A minibinder for an SCP2 domain-containing protein from Polyangia

Target sequence: MNDRSNPDHVRVLSRLADYSALAAHLSALGLRQAATMSWTPGSTPDCAEWRGDGVTVQFETDFDTGLKTLTVDGEIEDGWADGLDLMTVAEAELLIGSADKGEALIGLAAARILGAPELEEAVKMRLLDPDFDIGGEAAMAISDIHSRNRRRKRL

Starting binder sequence: MRKFERKEDRIDFILEYRLLVRSLRRGSGRELTDEEKSELARYFNYENYDELKKAFKEAVKEL

Modelled complex:
């Protein structure tokens, strides 16, 4: 199933999210861990595929930024993410404003997924950043936030 | 100076500018060359890079 505008399709986890807690949550939903990958052999998974009847949940940690996401393919119950350690708008805002380039990039990447209008001002301030990675990511984030706001207003 | 009346147009302009600049500087820590600046100005239909840069900053300010 391909739903490019469903906000429940992809979720961002807090930077502090614990894989064991995530695994317990997904297991409680009836999903089974089907595949894993770790950037460091022997460590907890950085990527994992979880499967159920007619649904797959992909856990990914971006190798370059460290952003943690869950992507749902298939049908899953409303509220499936309740209780997960999701990244808040407040956490994303702090990251976007960070003097640390890595944190700024994580925050901007998160803003693209969260699409929260509350993040627009923080992202806008990074549009003038001299760093070409930060400026480019900010431009993508402001575009994604705008697109999400237009879709919400039509609905 | 050219102005963008719609927010969507300002966002599209900002996005295209930032992605093109990033593409030109990828793998390089250098400033844009005079040739690259001229090409960017031509691409966006500005007389020169200084006018393009002013338009970019104004579009961001007006978001």
């Amino acid at each position: 199933m391909n739903d490019r505008s469903n906000p429940d399709h992809v979720r961002v986890l807090s930077r502090l999210a614990d894989y064991s807690a995530l695994a317990a949550h997904l297991s409680a939903l009836g999903l089974r861990q089907a595949a894993t990958m770790s950037w460091t052999p022997g460590s907890t998974p950085d990527c994992a595929e979880w499967r159920g009847d007619g649904v797959t949940v992909q856990f990914e940690t971006d190798f370059d930024t460290g952003l943690k996401t869950l992507t749902v393919d298939g049908e899953i119950e409303d509220g499936w993410a309740d209780g997960l350690d999701l990244m808040t708008v407040a956490e994303a805002e702090l990251l976007i404003g960070s003097a640390d380039k890595g944190e700024a990039l994580i925050g901007l990447a998160a803003a693209r997924i969260l699409g929260a209008p509350e993040l627009e001002e923080a992202v806008k301030m990074r549009l003038l950043d001299p760093d070409f990675d930060i400026g480019g990511e900010a431009a993508m984030a402001i575009s994604d936030i705008h697109s999400r706001n237009r879709r919400r207003k039509r609905l | 100076m050219r102005k963008f009346e719609r927010k969507e147009d300002r966002i599209d302009f900002i996005l295209e500018y930032r992605l093109l600049v990033r593409s030109l500087r990828r793998g390089s820590g250098r400033e844009l060359t005079d040739e690259e600046k001229s090409e960017l100005a031509r691409y966006f239909n500005y007389e020169n890079y200084d006018e393009l840069k002013k338009a970019f900053k104004e579009a961001v300010k007006e978001l």

All structures and binding outcomes here come from computer prediction, and none has been measured in an experiment.

1. Q: Does I11V reduce the binder's predicted affinity for the target? A: No, affinity seems steady. In the binder's first helix, Ile11 rests against the target's Ser143 and His146. Valine keeps both contacts, so isoleucine's extra carbon appears dispensable. The starting design remains the current lead.

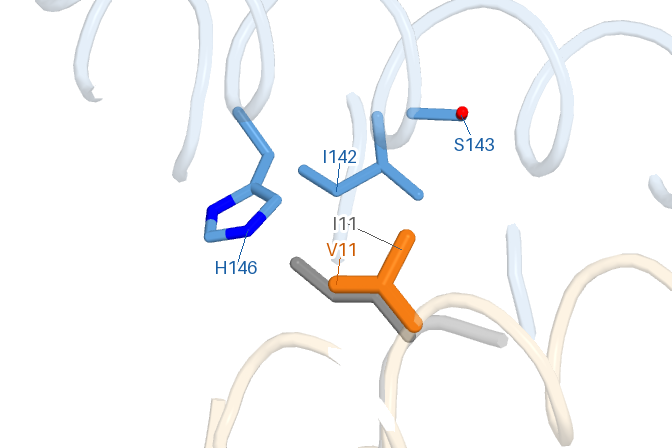
I11V beside the target's Ile142, Ser143 and His146, with the old side chain in gray, the new one in orange and target residues in blue. Throughout, dashed lines are the polar contacts of just the one model drawn; the text follows the consensus of the predictions, so the two can differ.

2. Q: Would E8K tighten or loosen the modelled grip on the target? A: Neither, likely. Glu8, in the first helix, lies against the target's His146 and forms a salt bridge with its Arg150. Lysine reverses the charge and only grazes these residues, which suggests that the glutamate's bridge contributes little. The mutation is not kept.

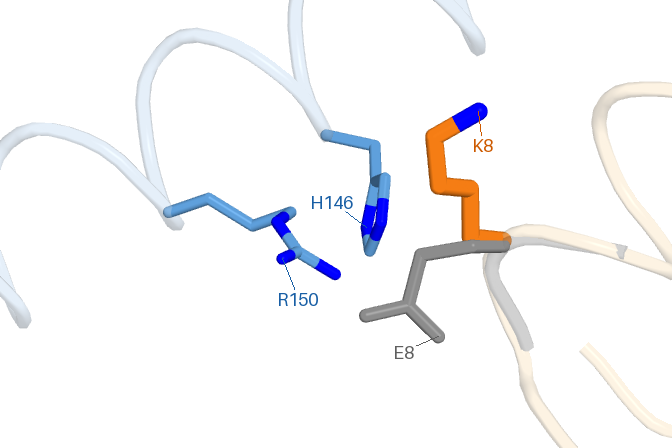
E8K with the target's His146 and Arg150.

3. Q: True or false: relative to the current lead, E8D with I11V is predicted to favor binding. A: True. Asp8 keeps the salt bridge to the target's Arg150 and now hydrogen-bonds to its His146, while Val11 retains the old contacts. The binder's Leu32 also reaches target Phe132, and its Leu63 reaches target Ile142. Since I11V alone is neutral, the shorter acid may be the useful change, though it is not tested alone. This mutant becomes the current lead.

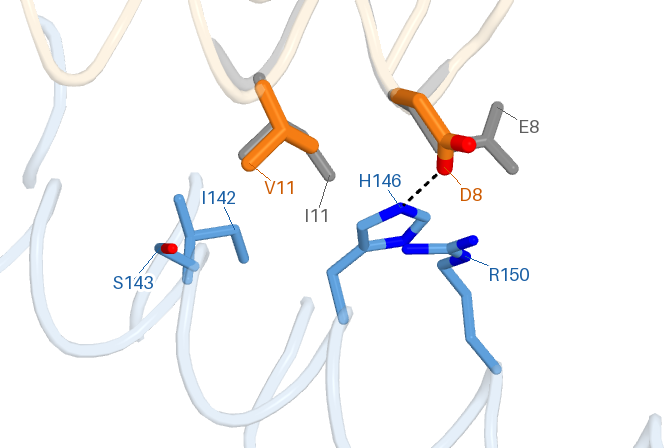
E8D and I11V with the target's Ile142, Ser143, His146 and Arg150.

4. Q: Consider R22L. Does it raise, lower or preserve predicted binding? A: It preserves it. Arg22, farther along the first helix, leans on the target's Phe132, and leucine does the same. The ring seems content with a nonpolar neighbor that carries no charge. The current lead keeps arginine.

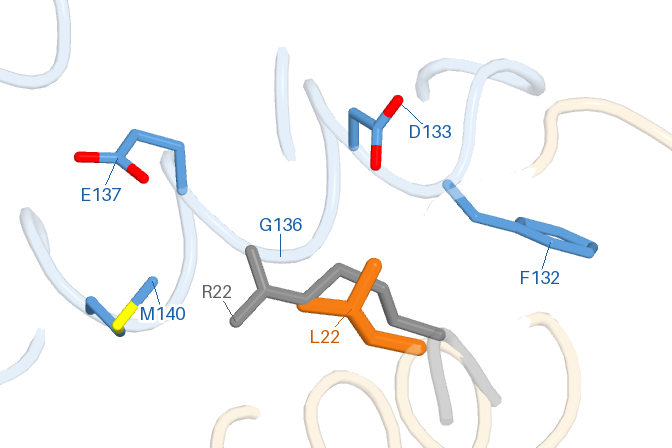
R22L near the target's Phe132, Asp133, Gly136 and Met140.

5. Q: Does V21N with E47D give better predicted affinity than the current lead has? A: No, poorer affinity. Asn21 still meets the target's Phe132 from the first helix, as valine does, but the binder's Leu32 loses that ring. Loop position 47 has no lasting target contact with either acid. A polar amide may suit the ring less well, but the two effects cannot be separated. Both mutations are dropped.

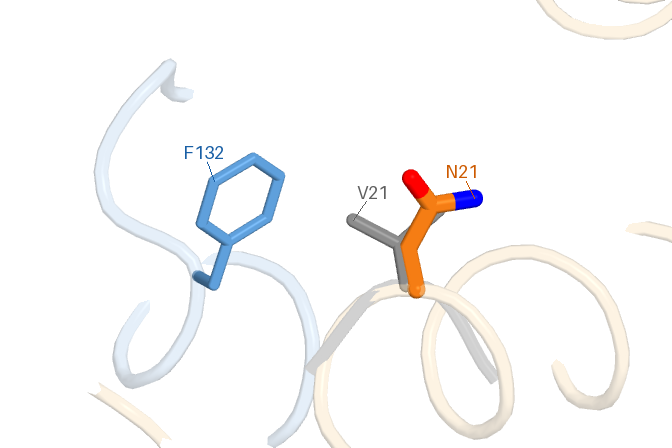
V21N beside the target's Phe132.

6. Q: Is L63Y expected to make this a better or a worse binder? A: A much worse binder. Leu63, the binder's last residue, nestles against the target's Lys124 and Ile142. Tyrosine keeps Ile142 but trades Lys124 for contact and a hydrogen bond with target Glu120. The binder's Val60 picks up Lys124, while its Leu32 leaves target Phe132. The ring may fit this spot poorly despite the new bond, and leucine stays.

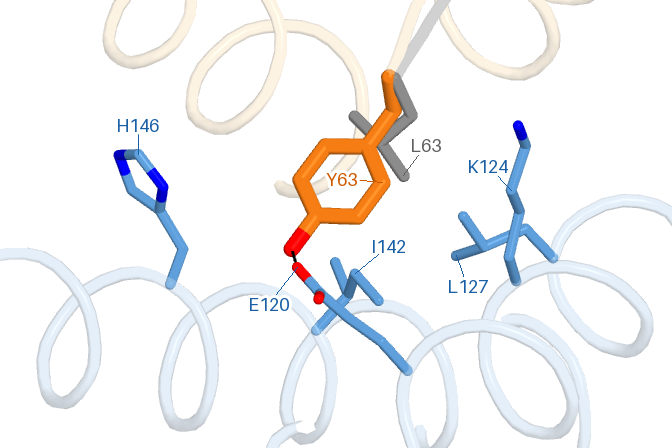
L63Y among the target's Glu120, Lys124, Leu127, Ile142 and His146.

7. Q: Does L15Q reduce the binder's predicted affinity? A: Yes, affinity seems to decrease. From the middle of the first helix, Leu15 covers the target's Ala139 and Met140. Glutamine holds only Ala139, and a new contact between binder Arg22 and target Gly136 does not compensate. This nonpolar patch probably prefers a hydrocarbon side chain to an amide. The mutant is set aside.

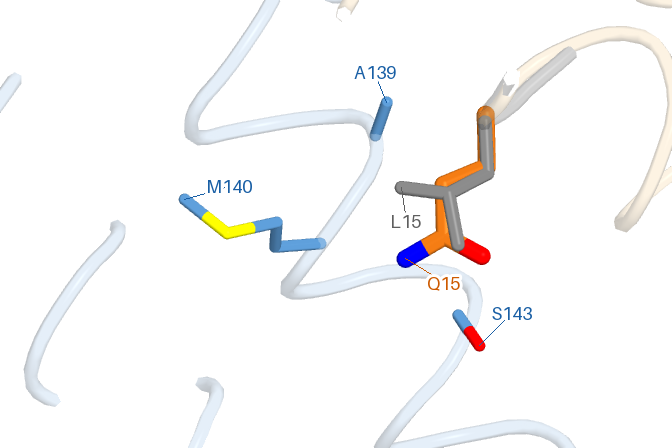
L15Q with the target's Ala139, Met140 and Ser143.

8. Q: Would K7E with R25N tighten or loosen the modelled grip? A: Probably neither. Both sit in the first helix. Glu7 gives up lysine's salt bridge to the target's Glu120 but stays against its His146, and Asn25 touches target Phe132 as arginine does. New backbone hydrogen bonds link binder Arg18 with target Asp131 and binder Leu63 with target Lys124. Either the bridge matters little or these gains offset it. Neither mutation is kept.

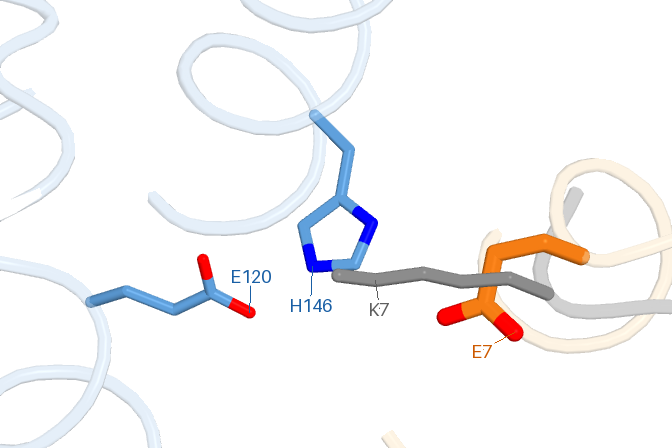
K7E with the target's Glu120 and His146.

9. Q: True or false: relative to the current lead, L32P with L52A is predicted to favor binding. A: False; it would be expected to disfavor binding. Proline at loop position 32 loses leucine's contact with the target's Phe132. Position 52, in the third helix, has no regular target contact before or after. Proline could distort the loop, or alanine could loosen the binder's own fold, but neither is isolated. Both are discarded.

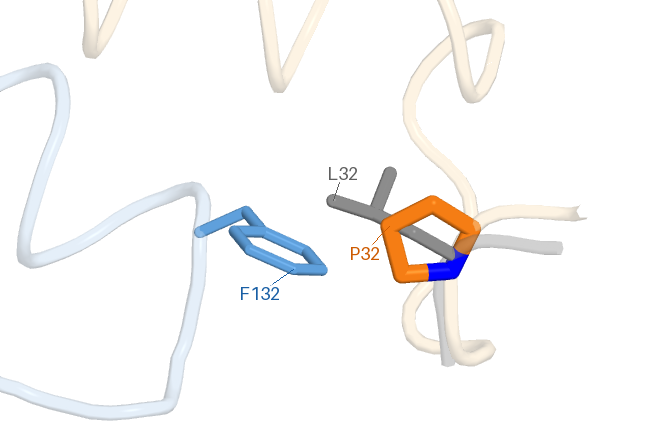
L32P and the target's Phe132.

10. Q: Consider L19R. Does it raise, lower or preserve predicted binding? A: It lowers it. Leu19, one helical turn beyond Leu15, presses against the target's Met140, whereas arginine finds no stable partner on the target. The binder's Arg22 gains a salt bridge to target Asp133, apparently too little to replace the hydrophobic contact. Leu19 stays.

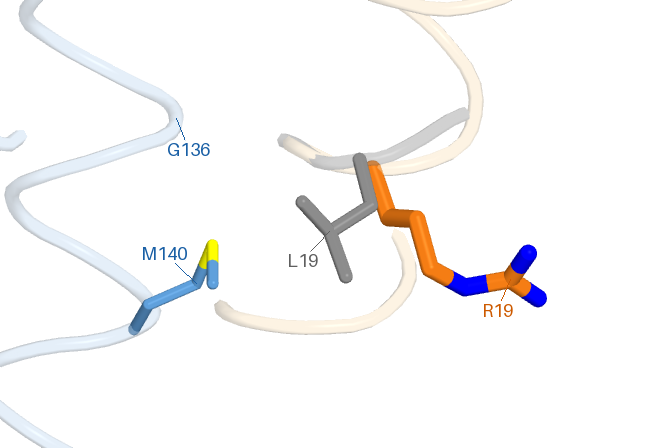
L19R with the target's Gly136 and Met140.

11. Q: Does L15Q with L63Y give better predicted affinity than the current lead has? A: No, far poorer affinity. As in the single mutants, Gln15 loses the target's Met140, and Tyr63 swaps target Lys124 for Glu120. The binder's Leu19 and Arg22 reach target Gly136 and its Arg26 bridges to target Asp133, but its Lys7 loses the Glu120 bridge and its Leu32 loses Phe132. Each mutation is unfavorable alone, and neither rescues the other. The current lead stands.

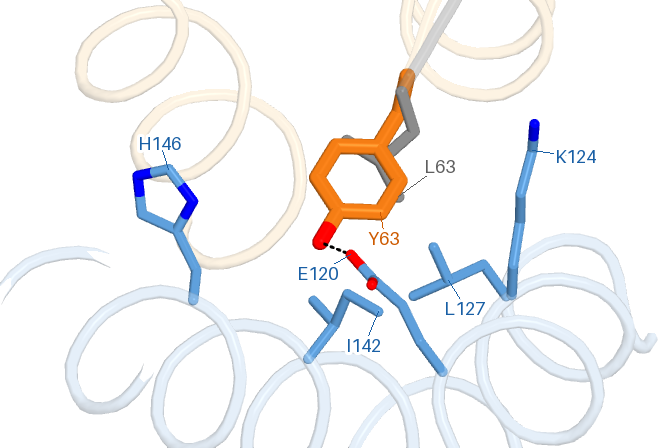
L63Y in the double mutant, with the target's Glu120, Lys124, Leu127, Ile142 and His146.

12. Q: Are I14S and R18H together expected to make a better or a worse binder? A: A worse binder. In the first helix, Ser14 still touches the target's Leu127, but with less nonpolar surface than isoleucine. Arg18 hydrogen-bonds to the backbone of target Leu127 and Asp129; histidine keeps only the Leu127 bond, while staying against target Gly135 and Ala139 and adding Gly136. The binder's Leu19, Arg22 and Leu63 also lose target Met140, Phe132 and Ile142, respectively. Either shorter side chain could be responsible, and both are dropped.

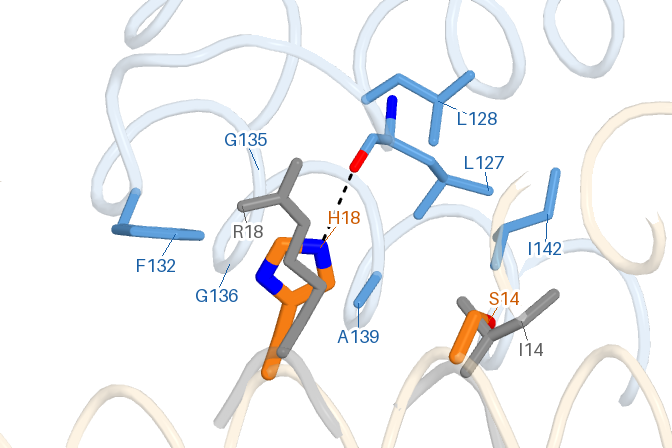
I14S and R18H near the target's Leu127, Phe132, Gly135, Gly136 and Ala139.

13. Q: Does D8M with K61R reduce the binder's predicted affinity? A: Yes, affinity seems to fall. Met8 loses aspartate's bonds to the target's His146 and Arg150, and binder Lys7 loses its bridge to target Glu120. In the third helix, Arg61 keeps lysine's backbone hydrogen bond to target Lys124. The contacts point toward position 8, though the pairing leaves this unproven. The mutant is not carried forward.

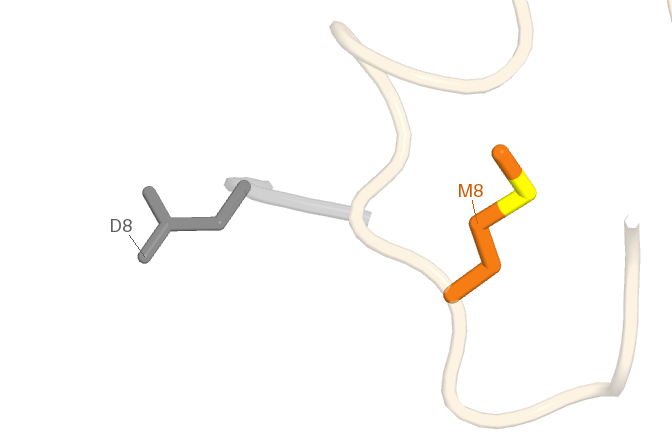
D8M, with the old binder laid onto the new pose and no target residue close enough to draw.

14. Q: Would V11L with L32P tighten or loosen the modelled grip? A: Loosen it. Leu11 keeps the target's His146 but shifts from its Ser143 to its Ile142, and Pro32 only skims target Phe132. The binder's Asp8 lies less closely against target Arg150, and its Leu63 loses Ile142. New contacts from binder Arg22 to target Asp133 and Gly136, and a bridge from binder Arg26 to Asp133, do not make up the difference. Both mutants containing L32P fare worse, which casts suspicion on proline without clearing Leu11. Neither mutation is kept.

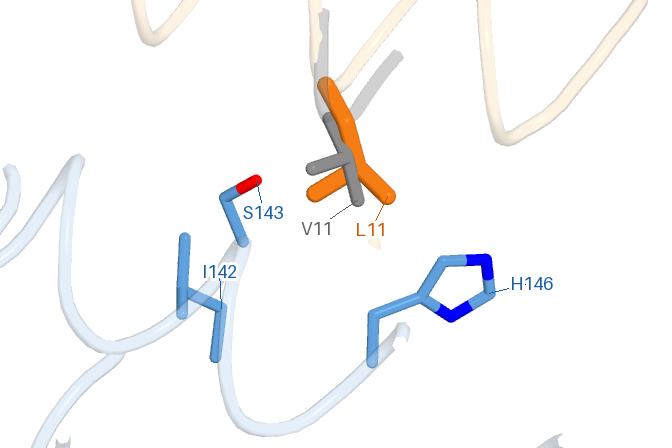
V11L with the target's Ile142, Ser143 and His146.

15. Q: True or false: relative to the current lead, R22Y is predicted to favor binding. A: False; it would be expected to disfavor binding strongly. Tyrosine still meets the target's Phe132, but binder Leu19 loses target Met140 and binder Leu32 loses Phe132. Because leucine is tolerated here, the lost charge is an unlikely cause. The broad, rigid ring may instead disturb neighboring contacts. Arg22 stays.

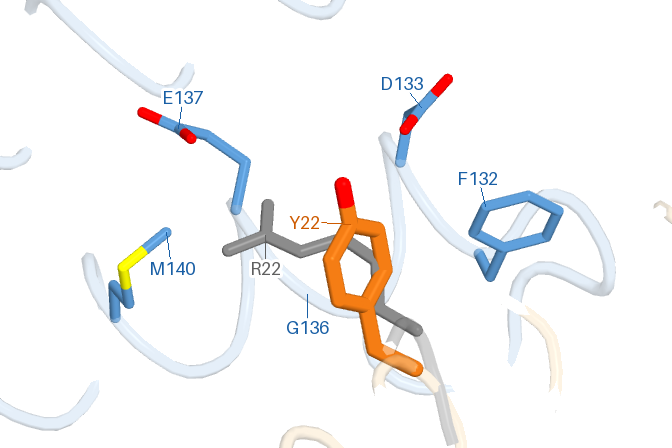
R22Y near the target's Phe132, Asp133, Gly136 and Met140.

16. Q: Consider L63M. Does it raise, lower or preserve predicted binding? A: It lowers it sharply. Methionine keeps leucine's contacts with the target's Lys124 and Ile142 and adds a backbone hydrogen bond to Lys124, while the binder's Val21 and Leu32 lose target Phe132. The local contacts do not explain so large a drop. Together with the tyrosine result, it suggests that leucine's compact, branched shape matters. The mutation is dropped.

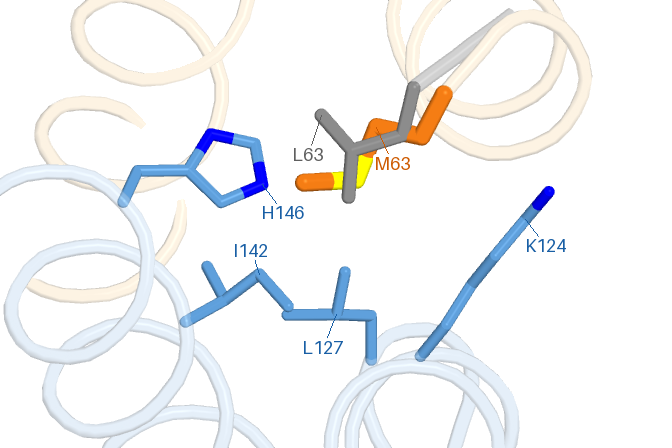
L63M among the target's Lys124, Leu127, Ile142 and His146.

17. Q: Does G27A give better predicted affinity than the current lead has? A: Yes, better affinity. Neither residue makes lasting target contact from this position late in the first helix. The neighboring Arg26, however, now lies against the target's Phe132 and forms a salt bridge with its Asp133, while binder Val21 and Leu32 leave Phe132. Alanine favors a helix more than glycine does and may steady this end. That bridge also appears in poorer mutants, so it is probably not the whole explanation. This mutant becomes the current lead.

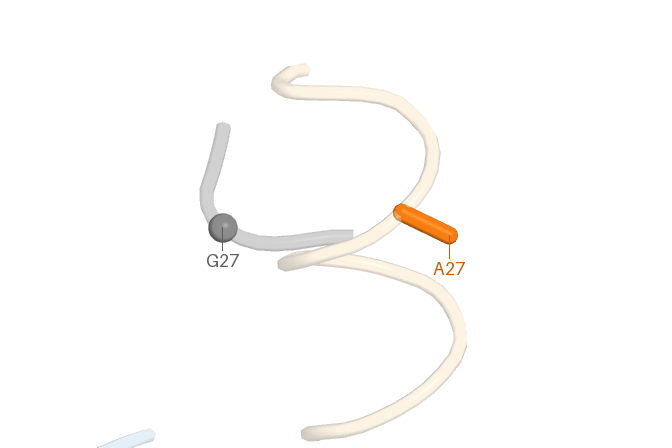
G27A, with the old binder laid onto the new pose and no target residue near enough to show.

18. Q: Is R2P expected to make this a better or a worse binder? A: Neither; it stays comparable. Position 2 lies in the binder's opening loop, where neither arginine nor proline settles against the target. With no interaction gained or lost there, little change is understandable. The current lead keeps Arg2.

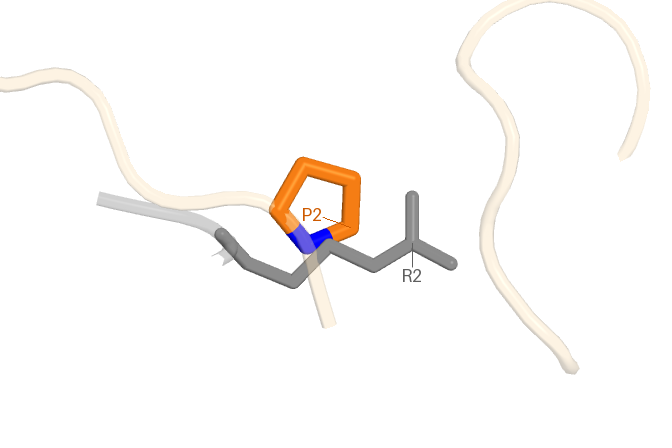
R2P, with no target residue close enough to draw.

The best design overall is mutant 17, which carries E8D, I11V and G27A. It is predicted to bind far better than the starting design, with a confidently modelled interface.

Final binder sequence: MRKFERKDDRVDFILEYRLLVRSLRRASGRELTDEEKSELARYFNYENYDELKKAFKEAVKEL

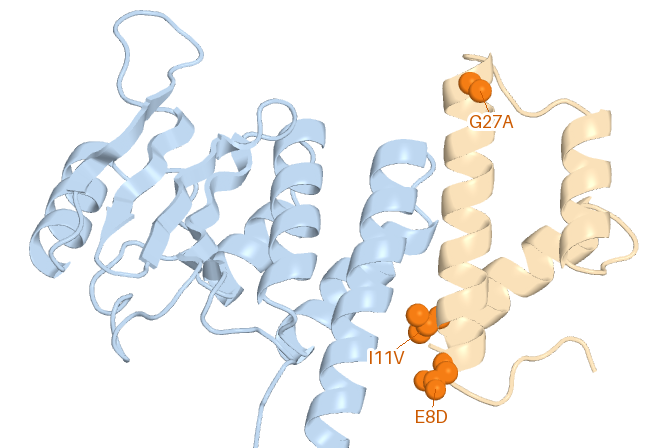
The whole final complex, with the target in pale blue, the binder in pale orange and the side chains that differ from the start as orange spheres.

For this target, the predictions favor a first helix with a nonpolar center: Leu15 and Leu19 over the target's Ala139 and Met140, and valine or isoleucine at 11 against its Ser143 and His146. Binder Ile14 and Arg18, tested only together, are worth keeping for their contact with target Leu127 and arginine's hydrogen bonds to the target backbone.

At one end of that helix, the predictions favor Asp8, alongside Val11, facing the target's His146 and Arg150. At the other, they favor alanine over glycine at 27, with Arg26 meeting target Phe132 and Asp133, and they accept arginine or leucine at 22. The binder's Phe56 and Val60, never mutated, cover target Leu128, while terminal Leu63, against target Lys124, is strongly preferred to both alternatives tried.

The predictions argue against glutamine at 15, arginine at 19, tyrosine at 22, and tyrosine or methionine at 63, and less certainly against proline at 32. An added hydrogen bond or salt bridge does not by itself improve predicted binding when nonpolar contacts suffer.